The target is an antifungal protein from Fusarium, and the binder is a nanobody (VHH). Its site on the target spans a stretch of beta strand, a short helix and neighbouring loops.

Target sequence: MHFAAVLTAATALAMGASADANADASPEPHSKPGPYESVISARIWGSRDCGGHGNALNYGELTLRGIDNNECHKFEHKIKSVHQYSHADHCKLVLYHDDRCKHGKHIKDGQCRETLRRFRSYRVECK

Starting nanobody: DVQLVESGGGLVQAGGSLRLSCAASGFFNSNYRGYWGRQAPGKGREWVSFISSLGKNAAYASSVKGRFTISRDNAKNTLYLQMNNLKPEDTALYYCAKQASNGWGPGQPSWGQGTQVTVSS

A model of the two together, with the target as the first chain:
Amino acid sequence: MHFAAVLTAATALAMGASADANADASPEPHSKPGPYESVISARIWGSRDCGGHGNALNYGELTLRGIDNNECHKFEHKIKSVHQYSHADHCKLVLYHDDRCKHGKHIKDGQCRETLRRFRSYRVECK
Amino acid sequence: DVQLVESGGGLVQAGGSLRLSCAASGFFNSNYRGYWGRQAPGKGREWVSFISSLGKNAAYASSVKGRFTISRDNAKNTLYLQMNNLKPEDTALYYCAKQASNGWGPGQPSWGQGTQVTVSS
């Protein structure tokens, strides 16, 4: 049961209403997602190959929302692969081998990103 | 099963303040977002505030922005709502929720049973 829809719609309309001031650049295509809006959907695995082998360790979904923007989170489990399904415009998921989000690489929709070591942290970055 | 228990409600005069607490047993760690919602008699459920799992980002409904402050203490598994300058229209059952960012079934909040706040004129 959810109750947050009104806030995000009102905010987006206000930013869209000022689009005439931004018409030459459409520069507000990067209106930040509402805090409740889903921005990343991925599956996380304790094995490599994102479930490509019969004994994969499936740890479920990673669902990130606008409120999670630029916040470094640690994985609870030893994660060896991540398969991203979707992302919101101007948002990207970054995966890290360290636990402080220092040196990472982003992942694209449909990509299985894997490692022989482990991913230790992640962060969604929305402009 | 994680149980969320709200406390700190009561009767207060308009203009007054209350601080609500939400204590969680179990899975209220840095992978859970926190929510406060409310429901007045005869009305639909309304979200009030939302906080990221580490507490660095917060959002508020327009009706409470500037008067209410959400916070969390992850070491104590507790979510807070500081309510200042209360108005009669803030009268409602207030409930907290948590929402996981990972695992099977993320994105659906788990709610507590609520604490009553009544603001008199």

All structures and outcomes described here come from computational prediction and assessment of the interface, not from measurement. Residues are numbered sequentially along each chain, without an antibody numbering scheme. Each mutant is compared with the parent sequence, meaning the best design up to that point.

## Mutant 1: R33N

In the binder's CDR1, Arg33 forms a salt bridge with target Asp68, hydrogen bonds to the Thr63 backbone and lies against Arg65 and Ile67. With R33N, predicted affinity is far lower, and the complex cannot be modelled with confidence. Asparagine is neutral and much shorter, so it probably cannot replace these interactions, which seem to outweigh any repulsion from target Arg65.

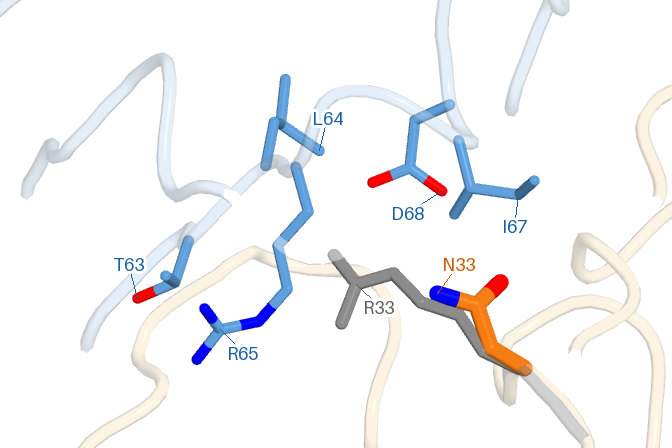
R33N is overlaid on the parent pose, with the old side chain in gray, the new one in orange, and target Thr63, Arg65, Ile67 and Asp68 in blue. The close-ups each come from a single predicted structure, whose polar contacts are dashed; the text follows the consensus of the predictions, so the two can differ.

## Mutant 2: S52F

S52F replaces a CDR2 serine that touches target Ile67 and hydrogen bonds to Glu71. Predicted affinity falls sharply, and no reliable binding orientation emerges. The phenyl ring cannot make serine's hydrogen bond and is probably too large for the space.

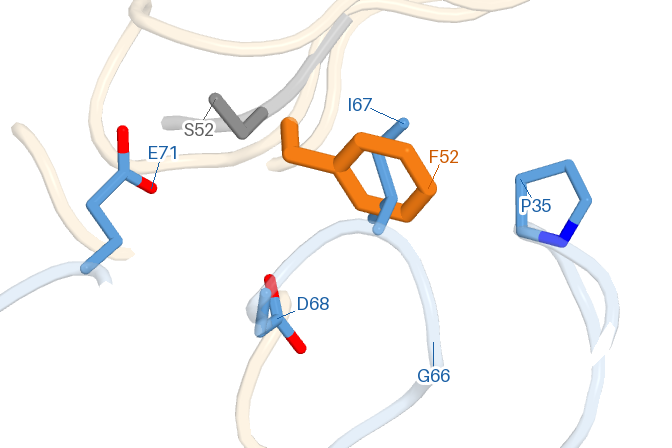
S52F is superimposed on the parent pose beside target Ile67, Asp68 and Glu71.

## Mutant 3: S52R and L54F

Both mutations face target Glu71, which binder Ser52 hydrogen bonds to and Leu54 meets through packing and a backbone hydrogen bond. Predicted binding is greatly reduced, leaving the nanobody's placement uncertain. Arginine could in principle pair with the glutamate, but crowding at position 52 may prevent it. The effect of L54F cannot be separated.

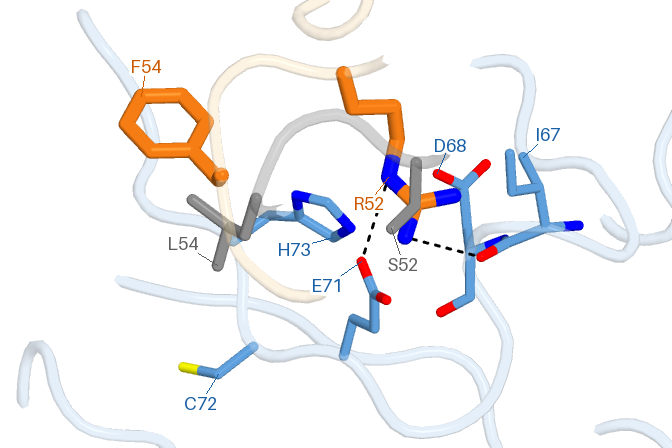
S52R and L54F are shown with target Ile67, Asp68, Glu71 and His73.

## Mutant 4: N31D and S52E

Binder Asn31 touches and hydrogen bonds to target Glu76, while Ser52 bonds to Glu71. When N31D and S52E make both positions acidic, predicted affinity is much lower. No dependable complex is obtained. Each mutation puts a negative charge near a target glutamate, so repulsion at either or both is plausible.

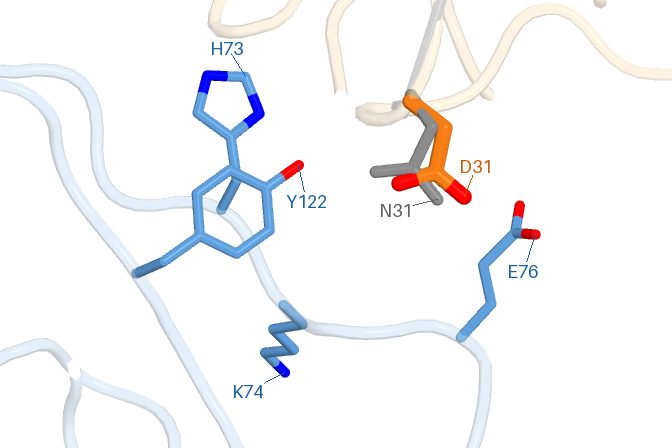
N31D is laid onto the parent pose near target His73, Lys74 and Glu76.

## Mutant 5: S101I and W104P

In CDR3, S101I changes a serine whose backbone pairs with that of target Thr63, and W104P removes a tryptophan resting on target Asn58 and Gly60. Predicted affinity rises, and both mutations enter the parent sequence.

The binder shifts, with Ile101 keeping the backbone bond and Pro104 making no persistent target contact. These contacts do not explain the gain. Isoleucine favors extended backbones and proline restricts flexibility, so the loop may be better shaped for the target strand, but neither mutation can be credited alone.

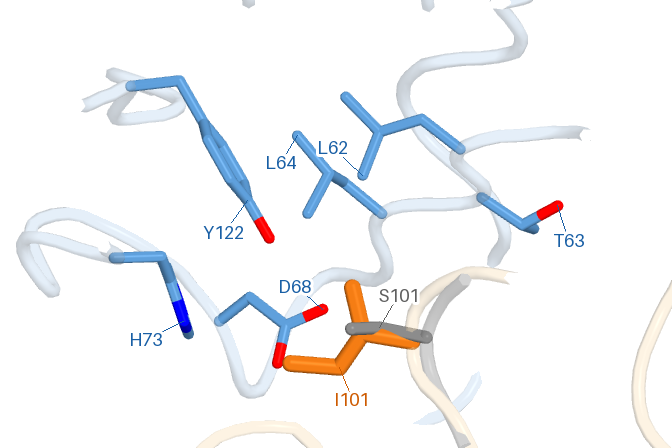
S101I is shown near target Leu62, Thr63 and Leu64, with the previous binder overlaid on the new pose.

## Mutant 6: S53L

Binder Ser53 hydrogen bonds to target Glu71 and His73, with a further bond from its backbone to Glu71. S53L gives far lower predicted affinity and no trustworthy model of the complex. The likely cost is the loss of a hydroxyl suited to these two polar partners.

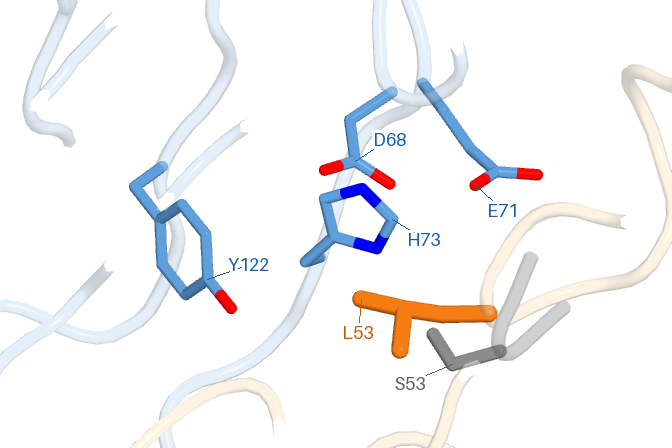
S53L appears alongside target Asp68, Glu71, His73 and Tyr122.

## Mutant 7: G103Q

G103Q adds a side chain where the binder's glycine pairs backbone to backbone with target Glu61. Predicted binding is reduced. The nanobody moves, and Gln103 only grazes target Tyr59, Gly60 and Glu61. Binder Ile101 loses its bond to Thr63, although Lys56 gains one to the target's Asn70 backbone. A side chain here seems to disturb the alignment of CDR3 with the strand.

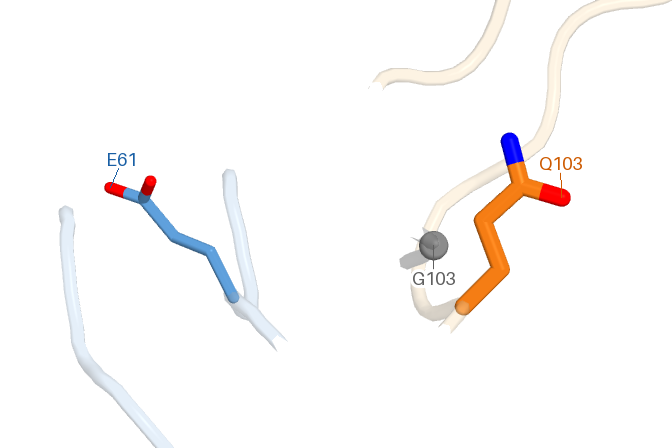
G103Q is drawn next to target Glu61.

## Mutant 8: F50D and N57Y

Binder Phe50 sits against target Pro35, Tyr36, Arg65 and Ile67, while Asn57 touches Ile67 and hydrogen bonds to the backbones of Ile67 and Asn69. With F50D and N57Y together, predicted affinity falls steeply and the binding mode is unresolved. Aspartate brings charge to a largely hydrophobic patch, and tyrosine is unlikely to reproduce asparagine's short-range bonds. Either could be responsible.

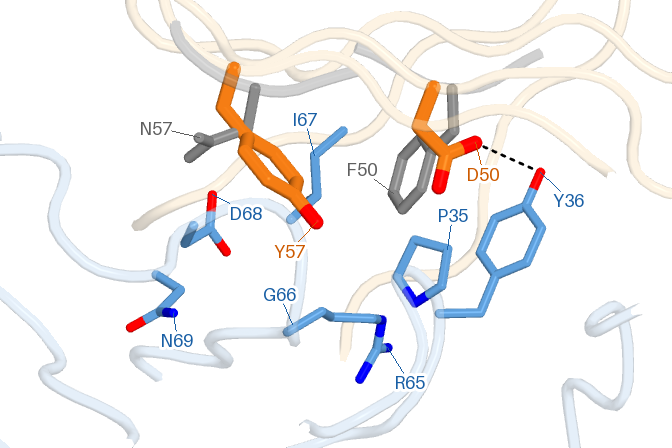
F50D and N57Y are shown with target Pro35, Tyr36, Arg65, Ile67 and Asn69.

## Mutant 9: I101N

I101N puts a polar side chain on the binder residue that pairs with the backbone of target Thr63. Predicted binding is essentially unchanged, so the parent sequence keeps isoleucine. In a shifted pose, Asn101 preserves the backbone bond and adds a hydrogen bond to target Tyr122. The main chain appears to matter most here, and the extra bond may only repay the cost of shedding water.

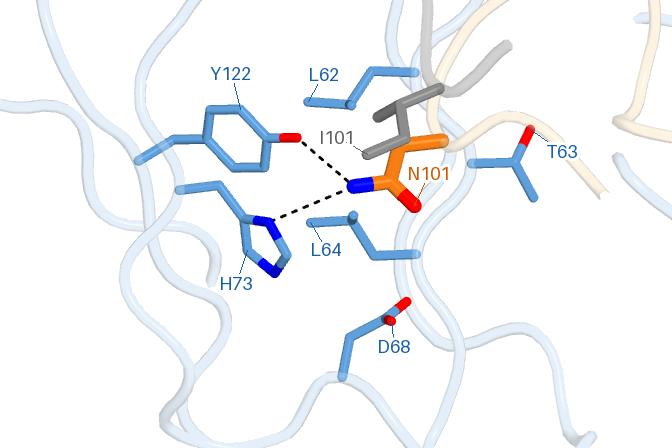
I101N is pictured among target Leu62, Thr63, Leu64 and Tyr122.

## Mutant 10: R33Q and K56R

R33Q replaces the binder arginine that engages target Asp68 and Thr63, and K56R changes a lysine that only brushes target Asn70 and Glu71. Predicted affinity is far lower, with no convincing docked arrangement. Given the R33N result, the missing salt bridge is a likelier cause than the conservative K56R, though the two are not separated.

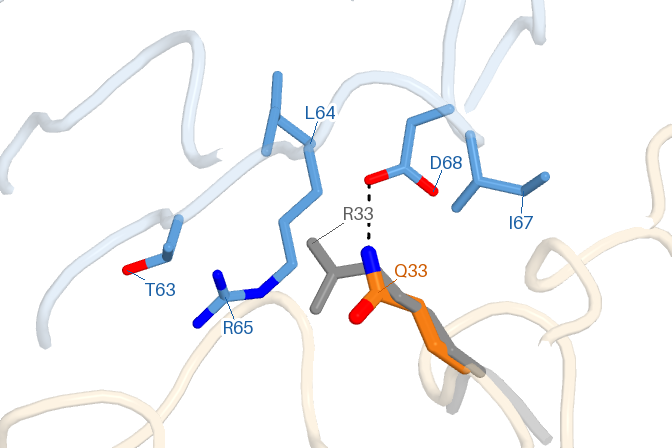
R33Q is shown with target Thr63, Arg65, Ile67 and Asp68.

## Mutant 11: R33W and S52K

This pair alters binder Arg33, the partner of target Asp68, and Ser52, the partner of Glu71. Predicted binding is severely reduced, and the interface cannot be placed reliably. Tryptophan offers bulk without a positive charge, while lysine may be too long for position 52 despite the acidic residues nearby.

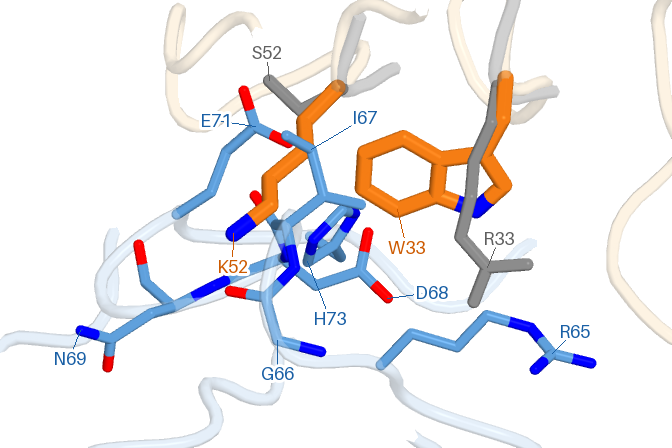
R33W and S52K are overlaid on the parent pose near target Arg65, Ile67, Asp68 and Glu71.

## Mutant 12: A59L

A59L enlarges a binder alanine that rests on target Pro35. Predicted affinity falls a long way, and no well-defined complex results. Leucine is chemically compatible with proline, so the problem is probably space: a methyl group may be about all that fits.

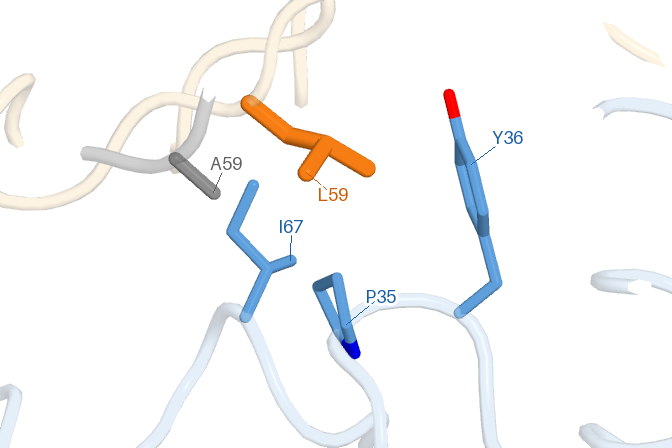
A59L is drawn beside target Pro35, Tyr36 and Ile67.

## Mutant 13: S53W

S53W exchanges the binder serine bonded to target Glu71 and His73 for a large aromatic residue. Predicted affinity is lower. The binder repositions, and Trp53 lies against His73 without the serine's hydrogen bonds. The penalty is milder than for leucine, so size alone is not the explanation. Contact between the rings may partly offset the lost bonds.

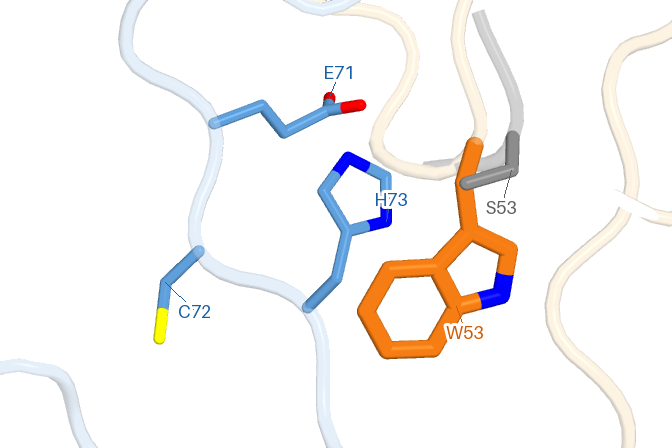
S53W appears with target Glu71, Cys72 and His73.

## Mutant 14: S52Y

S52Y keeps a hydroxyl at the binder position that contacts target Ile67 and Glu71, but mounts it on a ring. Predicted binding is greatly reduced, with no credible pose. Every larger residue tried here, alone or in a pair, accompanies a large loss, which suggests a tight steric limit.

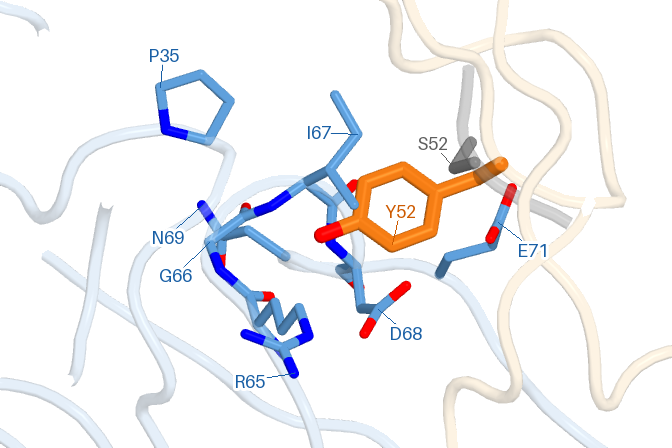
S52Y is superimposed on the parent pose among target Ile67, Asp68, Asn69 and Glu71.

## Mutant 15: F50Y and Q108E

F50Y adds a hydroxyl to the binder ring that contacts target Pro35, Tyr36, Arg65 and Ile67. Q108E changes a CDR3 residue with no lasting target contact. Predicted affinity is much higher, and both mutations are carried forward.

Tyr50 stays against Pro35, Tyr36 and Ile67, while Glu108 still has no steady partner. Elsewhere, binder Asn102 trades packing against target Leu62 for a hydrogen bond to the Glu61 backbone, and Ser53 loses its side-chain bond to Glu71. Tyrosine may suit a partly exposed patch, but the contacts neither explain the size of the gain nor show which mutation supplies it.

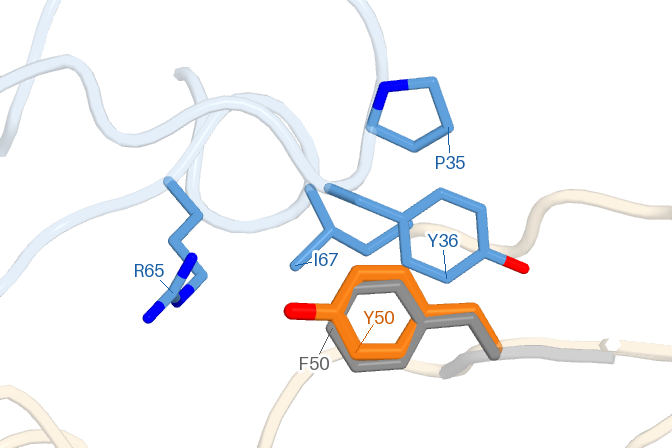
F50Y is shown with target Pro35, Tyr36, Arg65 and Ile67.

## Mutant 16: G55R

Binder Gly55 makes only glancing contact with target Glu71. After G55R, predicted affinity is about the same, and the parent sequence retains glycine. Arg55 hydrogen bonds to Glu71 through its backbone, and neighbouring Lys56 gains contact with target Asn70. No salt bridge appears, suggesting that the new side chain contributes little.

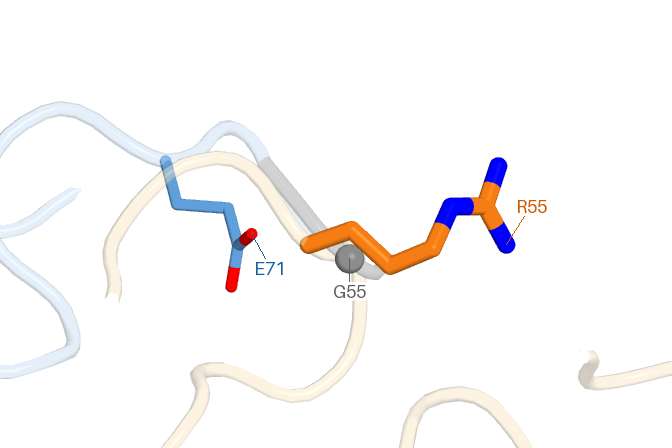
G55R is pictured beside target Glu71.

## Mutant 17: Y50M and G103Y

Y50M removes the binder ring lying on target Pro35, Tyr36 and Ile67, while G103Y replaces the glycine paired with Glu61. Predicted affinity falls markedly.

The pose changes, and Met50 no longer reaches Pro35. Tyr103 keeps its backbone bond, but binder Ile101 and Asn102 lose their bonds to the target backbone at Thr63, Tyr59 and Glu61. New hydrogen bonds from binder Asn31 to Glu76 and Ser53 to Glu71 do not compensate. Poorer packing and disrupted strand pairing, the latter also seen with G103Q, may both contribute.

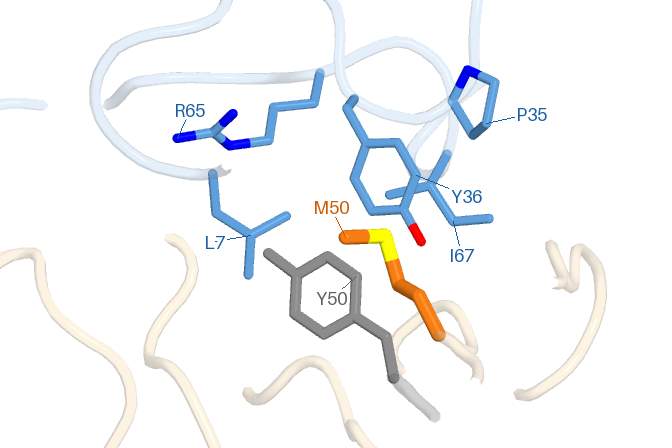
Y50M is drawn with target Pro35, Tyr36, Arg65 and Ile67.

## Mutant 18: N102I

N102I replaces a binder asparagine that hydrogen bonds to the backbones of target Tyr59 and Glu61. Predicted binding is improved, and the mutation is kept. Ile102 gives up those bonds and nestles among target Ile44, Leu62, Phe75 and Tyr122. Burying a branched hydrocarbon in this hydrophobic cluster is probably worth more than polar bonds for which water competes.

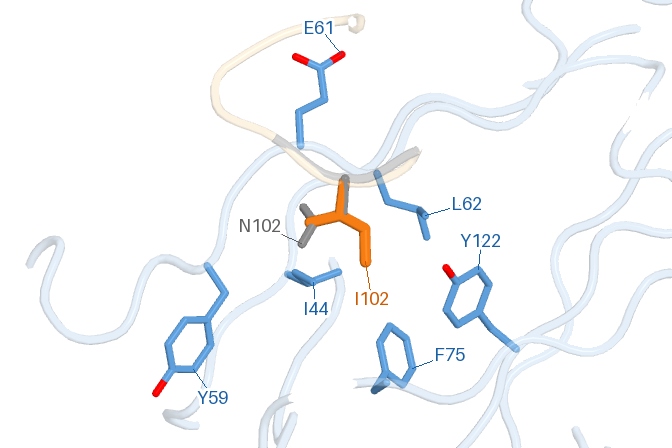
N102I is shown among target Ile44, Leu62, Phe75 and Tyr122, with the previous binder overlaid on the new pose.

## The best design and what the target favors

The best design combines F50Y, S101I, N102I, W104P and Q108E. Its predicted affinity is far higher than that of the starting nanobody, and its interface is modelled with confidence.

Final sequence: DVQLVESGGGLVQAGGSLRLSCAASGFFNSNYRGYWGRQAPGKGREWVSYISSLGKNAAYASSVKGRFTISRDNAKNTLYLQMNNLKPEDTALYYCAKQAIIGPGPGEPSWGQGTQVTVSS

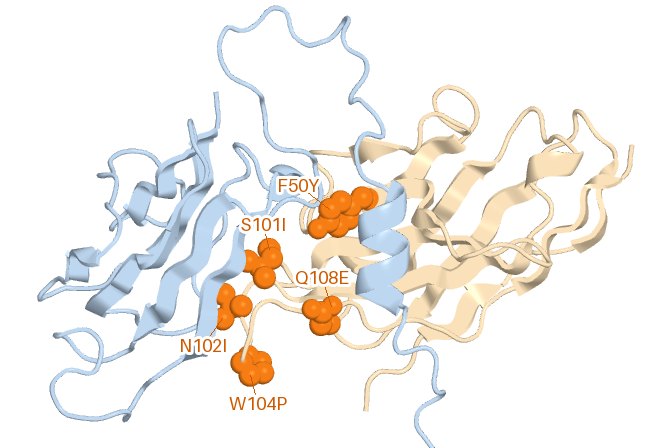
The final complex is shown with the target in pale blue, the binder in pale orange and the side chains that differ from the start as orange spheres.

The predictions favor a polar core that addresses the target's acidic residues. Binder Arg33 supplies the length and charge to reach Asp68, while the small hydroxyl side chains of Ser52 and Ser53 meet Glu71 and His73. The backbone of binder residues 53 to 56 also bonds to Glu71, and Asn57 holds the target backbone at Ile67 and Asn69, although it is never varied alone.

Two hydrophobic regions complete the site. The target's Pro35, Tyr36 and Ile67 patch is best served by an aromatic residue at binder position 50, tyrosine in the best design, with a small alanine at 59. The cluster around target Leu62 and Phe75 favors isoleucine over asparagine at 102. On either side, binder positions 101 and 103 pair with the target strand through their backbones, with 101 accepting isoleucine or asparagine and 103 doing best as glycine.

The modelled results argue against replacing Arg33, enlarging positions 52, 59 or 103, or putting a hydrophobic residue at 53. Acidic residues facing the target's glutamates or its Pro35 patch also look unfavorable, though that evidence comes only from paired mutations.